# Design review: a minibinder for a Marinoscillum DUF1987 protein

The target was a DUF1987 domain-containing protein from Marinoscillum sp.

Target sequence: MVDFQIEATLNSPLIRLESDAGRILIQGRSTPESSIGIYFPVIEKVKKLFANVPRIDVTISLLYFNTSSSKCLFDLFKELKRLERRGAELSVHWYYEHDDEDMLETGEDYADILDLPFHFHPLIQMDNDSTPIAC

Starting binder: SVKEEARRLAEALLRSPSLTQEQKQLIRAAIEAVIERGKEEDIETAIRALERFKRKLARAESDDPEDKARALRNVEALIEILQSL

Co-folded model of the target and the binder:
Amino acid sequence: MVDFQIEATLNSPLIRLESDAGRILIQGRSTPESSIGIYFPVIEKVKKLFANVPRIDVTISLLYFNTSSSKCLFDLFKELKRLERRGAELSVHWYYEHDDEDMLETGEDYADILDLPFHFHPLIQMDNDSTPIAC
Amino acid sequence: SVKEEARRLAEALLRSPSLTQEQKQLIRAAIEAVIERGKEEDIETAIRALERFKRKLARAESDDPEDKARALRNVEALIEILQSL
Repeated sequence: MVDFQIEATLNSPLIRLESDAGRILIQGRSTPESSIGIYFPVIEKVKKLFANVPRIDVTISLLYFNTSSSKCLFDLFKELKRLERRGAELSVHWYYEHDDEDMLETGEDYADILDLPFHFHPLIQMDNDSTPIAC
Repeated sequence: SVKEEARRLAEALLRSPSLTQEQKQLIRAAIEAVIERGKEEDIETAIRALERFKRKLARAESDDPEDKARALRNVEALIEILQSL
């Protein structure tokens, strides 16, 4: 059951919260003019909806995010750390283009600075024997 | 005061071209939390951020070695101040 969802736009990600399943999804691009306007409601919802969720799986799959989104994500991860300290089992699944060293490094920064259990998943093109990668 | 010195050092770091915008934003967020709340977790997070970025800064190639050296000194001084809290 989806408790809360923001639809993706060209400049803002899909954000989906499913407290019954213990899942959080942030996917797409995050270059909005007002990152606070997007992420503040999400952080407030996470505080309320996930307060007693025993296992939280977070999927972050962002092609880009700007500096203001970076701060908002940091604030979201700080809230997730608070939930982990209260007993939640947390896993963060960070997806990045395999050749995007900056995106990987940013995820590693969050994980190290906040002492969070990140799992890094490079996205690579898969080639079928007879099919071009672009299809 | 110690708090004023910490703020001054943080502002100097945030103006340094030797740090990336991502690094500056995370340092700002961590230091703001120390100033506003000052809990042990906030201090620990700020020290972790500064130590991680100090290591990256020390290894990075620099077009401005005088600024890099100044940034390294300011990071070290800020860590020492935070450890004293």

All structures and binding effects described here are computed predictions, not experimental measurements.

## Round 1: E41I

The E41I variant's predicted affinity sank far below that of the parent sequence, meaning the best design so far. Glu41, on the binder's third helix, had grazed target Arg85, and the isoleucine variant could not be placed reliably. Losing an acid near that arginine may have removed a useful attraction.

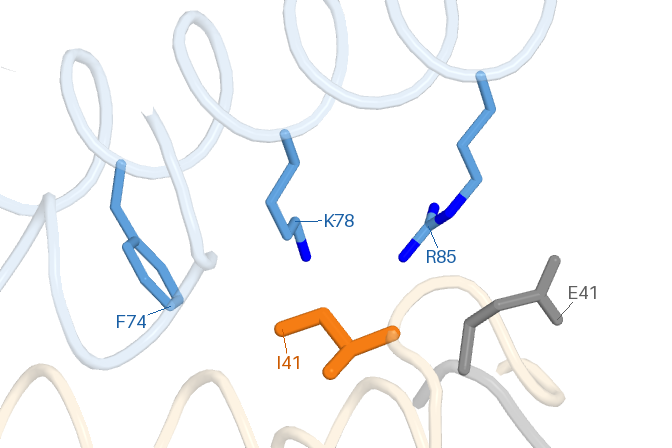
E41I overlaid on the parent's pose near target Phe74, Lys78 and Arg85, with the old side chain gray, the new one orange and target residues blue. Each close-up shows one of several predicted models, with close polar atoms joined by dashes; the text goes by what most predictions agree on, which may be fewer bonds.

## Round 2: E22R+L26E+R52Q

Following E22R+L26E+R52Q, modelled affinity decreased sharply, leaving no dependable complex. In the parent, binder Glu22 lay near the like-charged target Asp109, Leu26 rested against target Phe74 and Tyr110, and Arg52 formed salt bridges with target Asp109 and Asp112. Putting an acid against aromatic rings or losing those bridges could each have been costly.

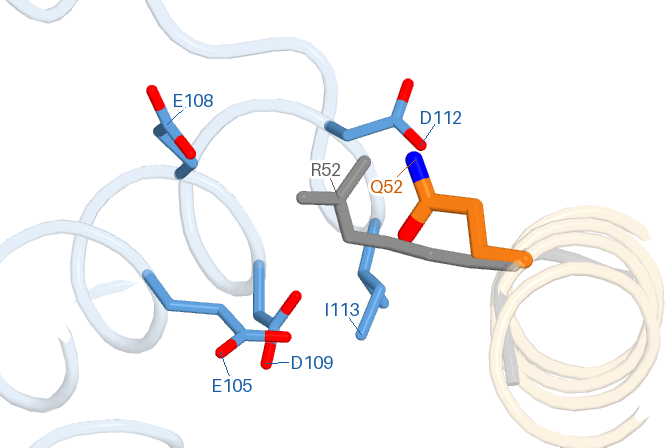
R52Q overlaid on the parent's pose near target Asp109, Asp112 and Ile113.

## Round 3: A33L

With A33L, predicted binding deteriorated greatly. Ala33, on the binder's second helix, had only brushed target Lys78. The variant's position on the target was uncertain, but leucine may have been too bulky for the space.

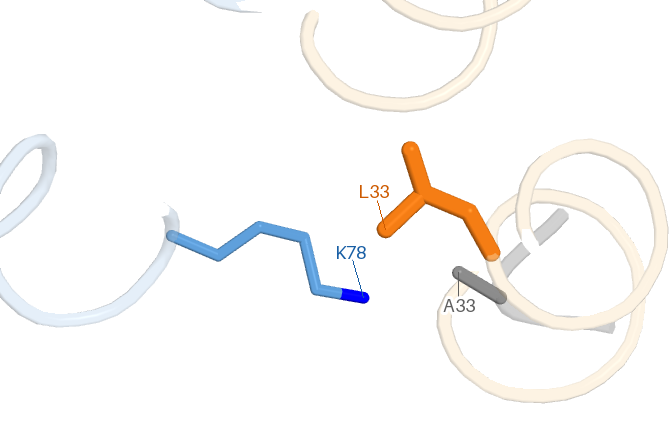
A33L overlaid on the parent's pose beside target Lys78.

## Round 4: F53Y

F53Y seemed to help predicted binding and was carried forward. The ring on the binder's third helix still lay against target Asp109 and Ile113, while the new hydroxyl allowed a hydrogen bond to Asp109. Tyrosine plausibly suited this boundary between charged and nonpolar surface. Elsewhere, binder Glu22 and Arg48 gained hydrogen bonds to target Ser70 and the Ile113 backbone, respectively, and binder Glu41 paired with target Arg82.

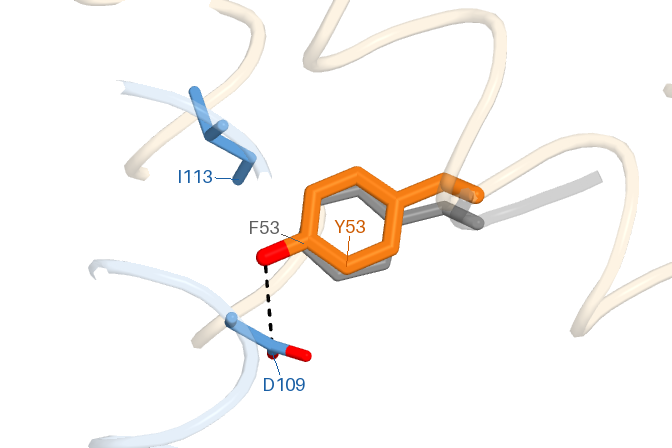
F53Y with target Asp109 and Ile113.

## Round 5: L26I

L26I roughly maintained computed affinity, and the parent sequence was kept. On the binder's second helix, isoleucine retained leucine's contact with target Phe74 but lost Tyr110, and binder Tyr53 disengaged from target Asp109. A hydrophobic side chain of the same size apparently sufficed despite those losses.

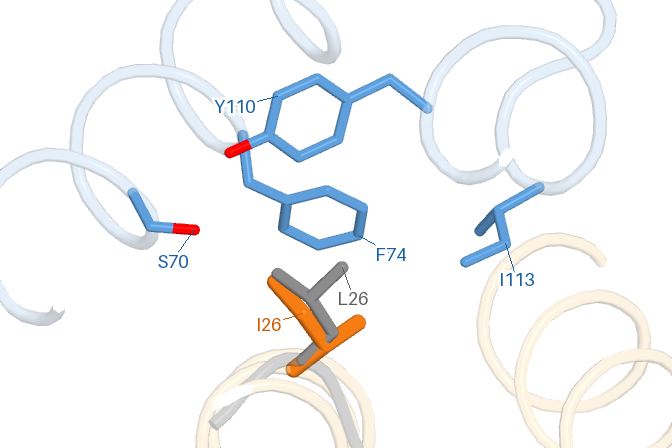
L26I with target Ser70, Phe74, Tyr110 and Ile113.

## Round 6: L26M

The L26M variant was predicted to be a much worse binder than the parent sequence. Methionine also kept target Phe74 and lost Tyr110, and binder Glu22 lost its hydrogen bond to target Ser70. Since isoleucine had given up Tyr110 without harm, that loss alone did not explain the drop. Methionine's flexibility may have contributed.

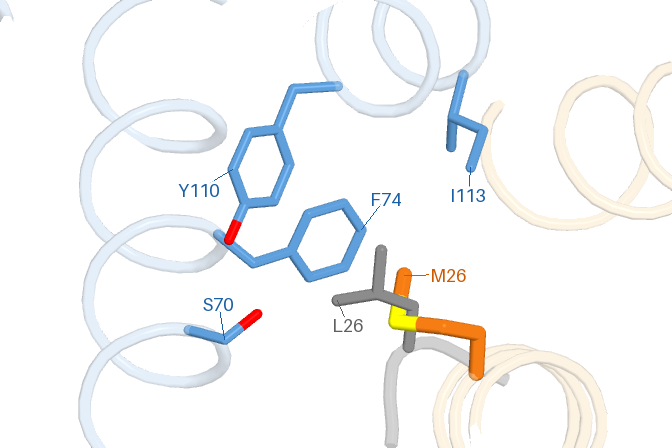
L26M with target Ser70, Phe74, Tyr110 and Ile113.

## Round 7: A33P+R48K+R52K

The A33P+R48K+R52K variant's expected affinity fell far below the parent's. Binder Lys52 preserved arginine's contacts, but Lys48 only touched target Ile113, giving up salt bridges to Asp112 and Asp115 and hydrogen bonds to the target backbone. Binder Pro33 still skimmed target Lys78, though proline tends to distort helices. Binder Glu41 and Glu44 also lost salt bridges to target Arg85. No single change could be blamed.

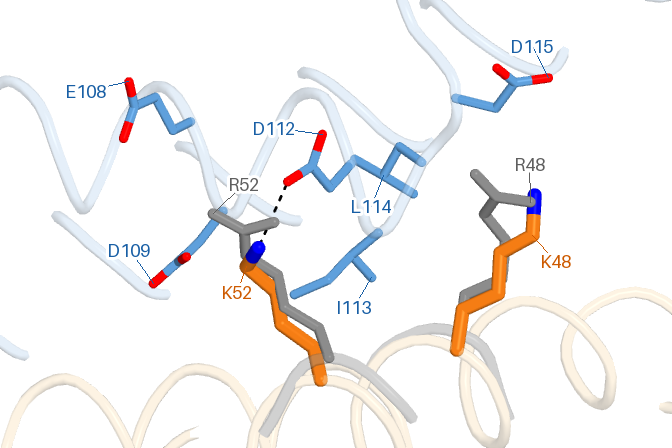
R48K and R52K with target Asp109, Asp112, Ile113 and Asp115.

## Round 8: L26V

Following L26V, predicted affinity decreased relative to the parent sequence. Valine reached target Phe74 but not Tyr110, while binder Glu22, Arg48 and Tyr53 lost polar links to target Ser70, Asp115 and Asp109, respectively. Being smaller than leucine or isoleucine, valine may have underfilled the site.

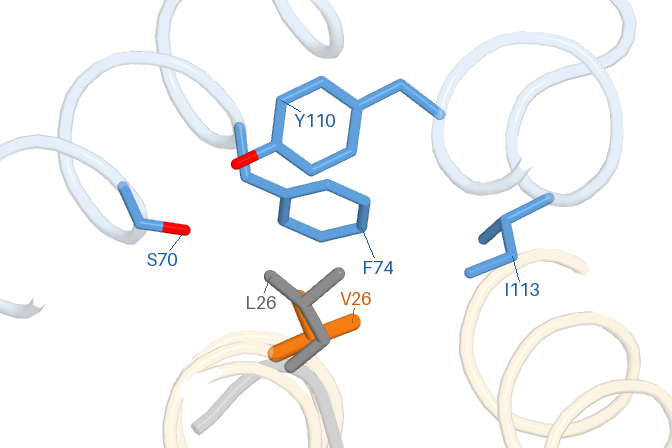
L26V with target Ser70, Phe74, Tyr110 and Ile113.

## Round 9: Q25E+R52Y+R55K

With Q25E+R52Y+R55K, modelled binding deteriorated severely. Binder Glu25 kept glutamine's contact with target Thr67 but lost Lys71. Binder Tyr52 traded salt bridges with target Asp109 and Asp112 for a hydrogen bond to Asp109, and Lys55 did not hold arginine's bridge to Asp112. Weaker pairing with this acidic patch was a possible cause, though the changes were not separated.

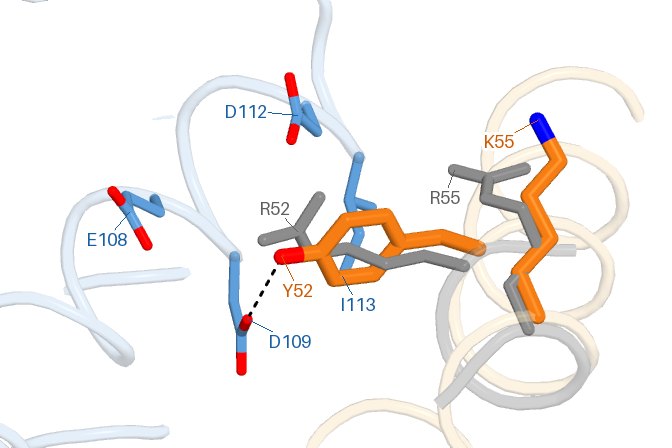
R52Y and R55K with target Glu108, Asp109, Asp112 and Ile113.

## Round 10: A29G+R37L+E44Q

A29G+R37L+E44Q seemed to hurt predicted binding badly, and no reliable arrangement emerged. Binder Ala29 had nestled against target Lys71 and Phe74, and Glu44 had paired with target Arg85. Glycine's missing methyl group and glutamine's missing charge may have outweighed any relief from removing binder Arg37, which lay near the like-charged target Arg82.

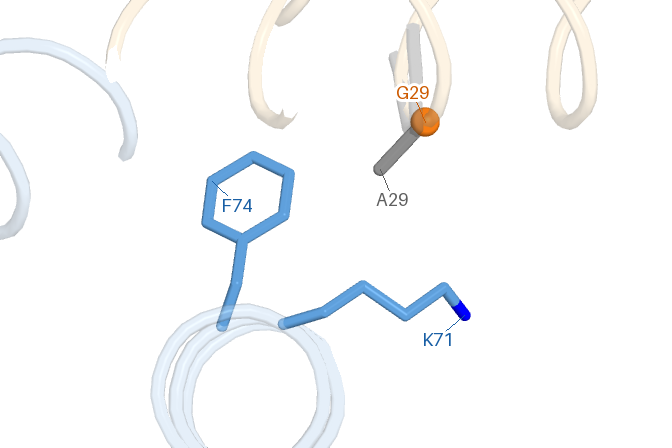
A29G overlaid on the parent's pose near target Lys71 and Phe74.

## Round 11: Q25T+A29I+R52H

Q25T+A29I+R52H improved computed affinity and became the parent sequence. Binder Ile29 added target Ser70 to alanine's contacts with Lys71 and Phe74, while Thr25 made only light contact with target Thr67 and Ser70. Binder His52 replaced arginine's salt bridges to target Asp109 and Asp112 with hydrogen bonds, so those bridges were dispensable here. Binder Asp42 gained a salt bridge to target Lys78, and Leu26 left Phe74. Fuller packing at position 29 may have helped, but the gain belonged to the combination.

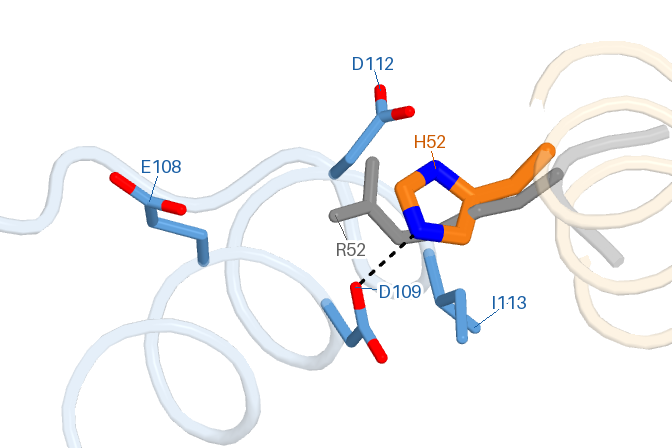
R52H with target Glu108, Asp109, Asp112 and Ile113.

## Round 12: E41Q+E44F+K56E

The E41Q+E44F+K56E variant was expected to bind far worse than the parent sequence and could not be positioned with confidence. Binder Glu41 and Glu44 had paired with target Arg82 and Arg85, and Lys56 with target Glu105 and Asp109. Neutralizing the acids and reversing the lysine's charge probably spoiled the electrostatic match in both regions.

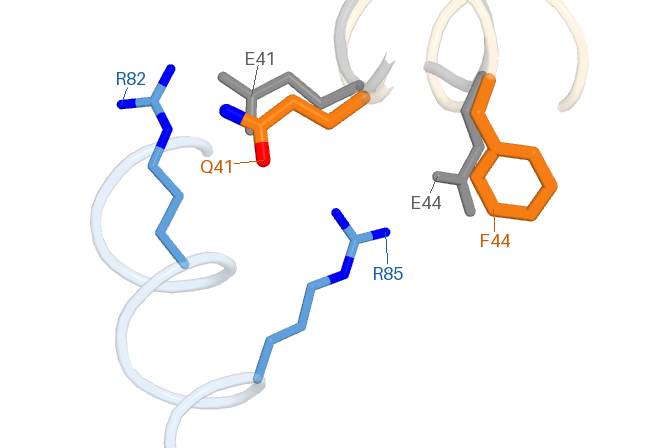
E41Q and E44F overlaid on the parent's pose near target Arg82 and Arg85.

## Round 13: L50A

The L50A variant's predicted affinity stayed about level with the parent's, and the change was not kept. Neither leucine nor alanine at this position on the binder's third helix touched the target consistently, which probably explained the tolerance.

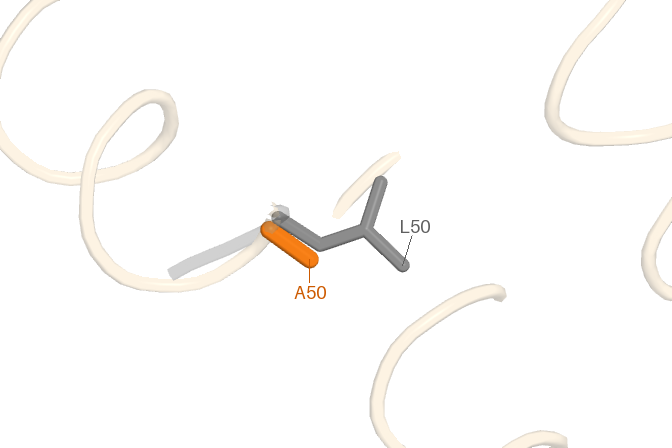
L50A, with no target residue close enough to draw.

## Round 14: A30R

Following A30R, modelled affinity dropped steeply, with no trustworthy placement on the target. Ala30, on the binder's second helix, had sat at the edge of target Phe74. A long, charged arginine may have crowded that nonpolar spot.

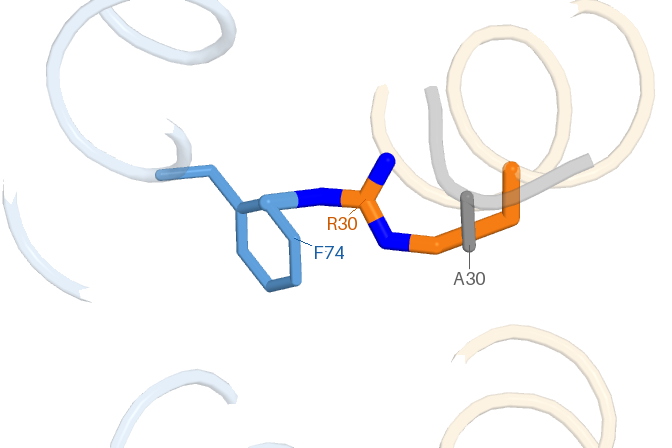
A30R beside target Phe74.

## Round 15: T45I

With T45I, predicted binding improved, and the variant became the parent sequence. On the binder's third helix, isoleucine kept threonine's contacts with target Phe74 and Lys78 and also reached Leu114. Replacing a hydroxyl with more hydrocarbon likely suited this largely nonpolar patch.

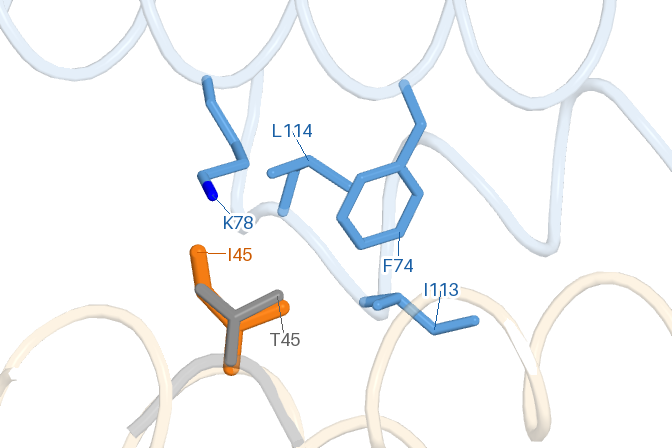
T45I with target Phe74, Lys78, Ile113 and Leu114.

## Round 16: E76Q

E76Q seemed not to matter for predicted binding, so the parent sequence stood. Position 76 lay on the binder's fourth helix, where neither glutamate nor glutamine made lasting contact with the target.

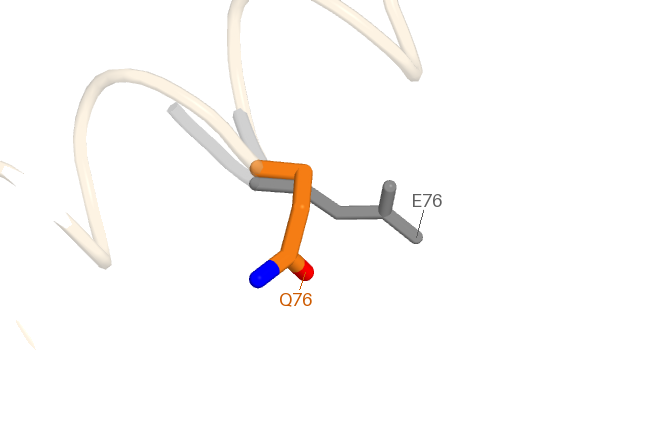
E76Q, with no target residue near enough to show.

## Round 17: T25R+E44R+Y53F

T25R+E44R+Y53F worsened computed affinity and was not kept. Binder Arg25 pressed more fully against target Thr67 and Ser70 than threonine had. However, binder Arg44 put a positive charge near target Arg85 in place of a salt bridge, and Phe53 lost the hydrogen bond to target Asp109. That reversal of round 4 probably contributed, although it was not isolated here.

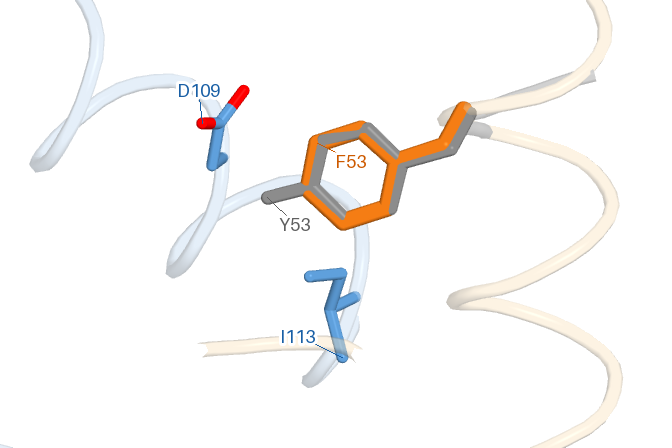
Y53F with target Asp109 and Ile113.

## The resulting design

The best design came from round 15 and carried Q25T+A29I+T45I+R52H+F53Y. It was predicted to bind far better than the starting binder, with a confidently modelled interface.

Final binder: SVKEEARRLAEALLRSPSLTQEQKTLIRIAIEAVIERGKEEDIEIAIRALEHYKRKLARAESDDPEDKARALRNVEALIEILQSL

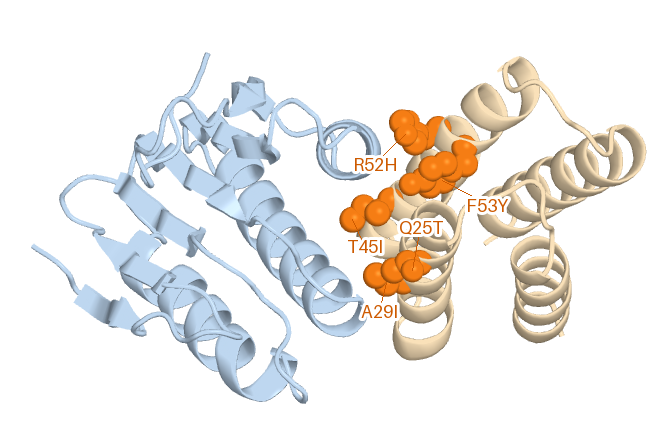
The final complex, with the target pale blue, the binder pale orange and side chains that differ from the start as orange spheres.

## What the target wanted

The predictions favored hydrophobic side chains from the binder's second and third helices against target Phe74, Tyr110, Ile113 and Leu114. Isoleucine at binder position 45 helped on its own, and isoleucine at 29 did so as part of a combination. Position 26 accepted leucine or isoleucine, but fared worse with valine and much worse with methionine. Alanine was preferred to the larger residues tried at 30 and 33.

Around that core, the models favored polar partners matched to the target's charges. Facing the acidic stretch from target Glu105 to Asp115, binder Tyr53 and His52 supplied hydrogen bonds, while Arg48, Arg55 and Lys56 supplied salt bridges. Tyr53 had the clearest individual support. Facing target Lys78, Arg82 and Arg85, the binder carried the acids Asp42, Glu41 and Glu44.

The predictions argued against removing the acid at 41, adding bulk at 30 or 33, and changing 26 to valine or methionine. Evidence from combined changes alone also counted against losing the acid at 44, swapping Arg48 or Arg55 for lysine, reversing the charge at 56, and placing glycine or proline in the second helix.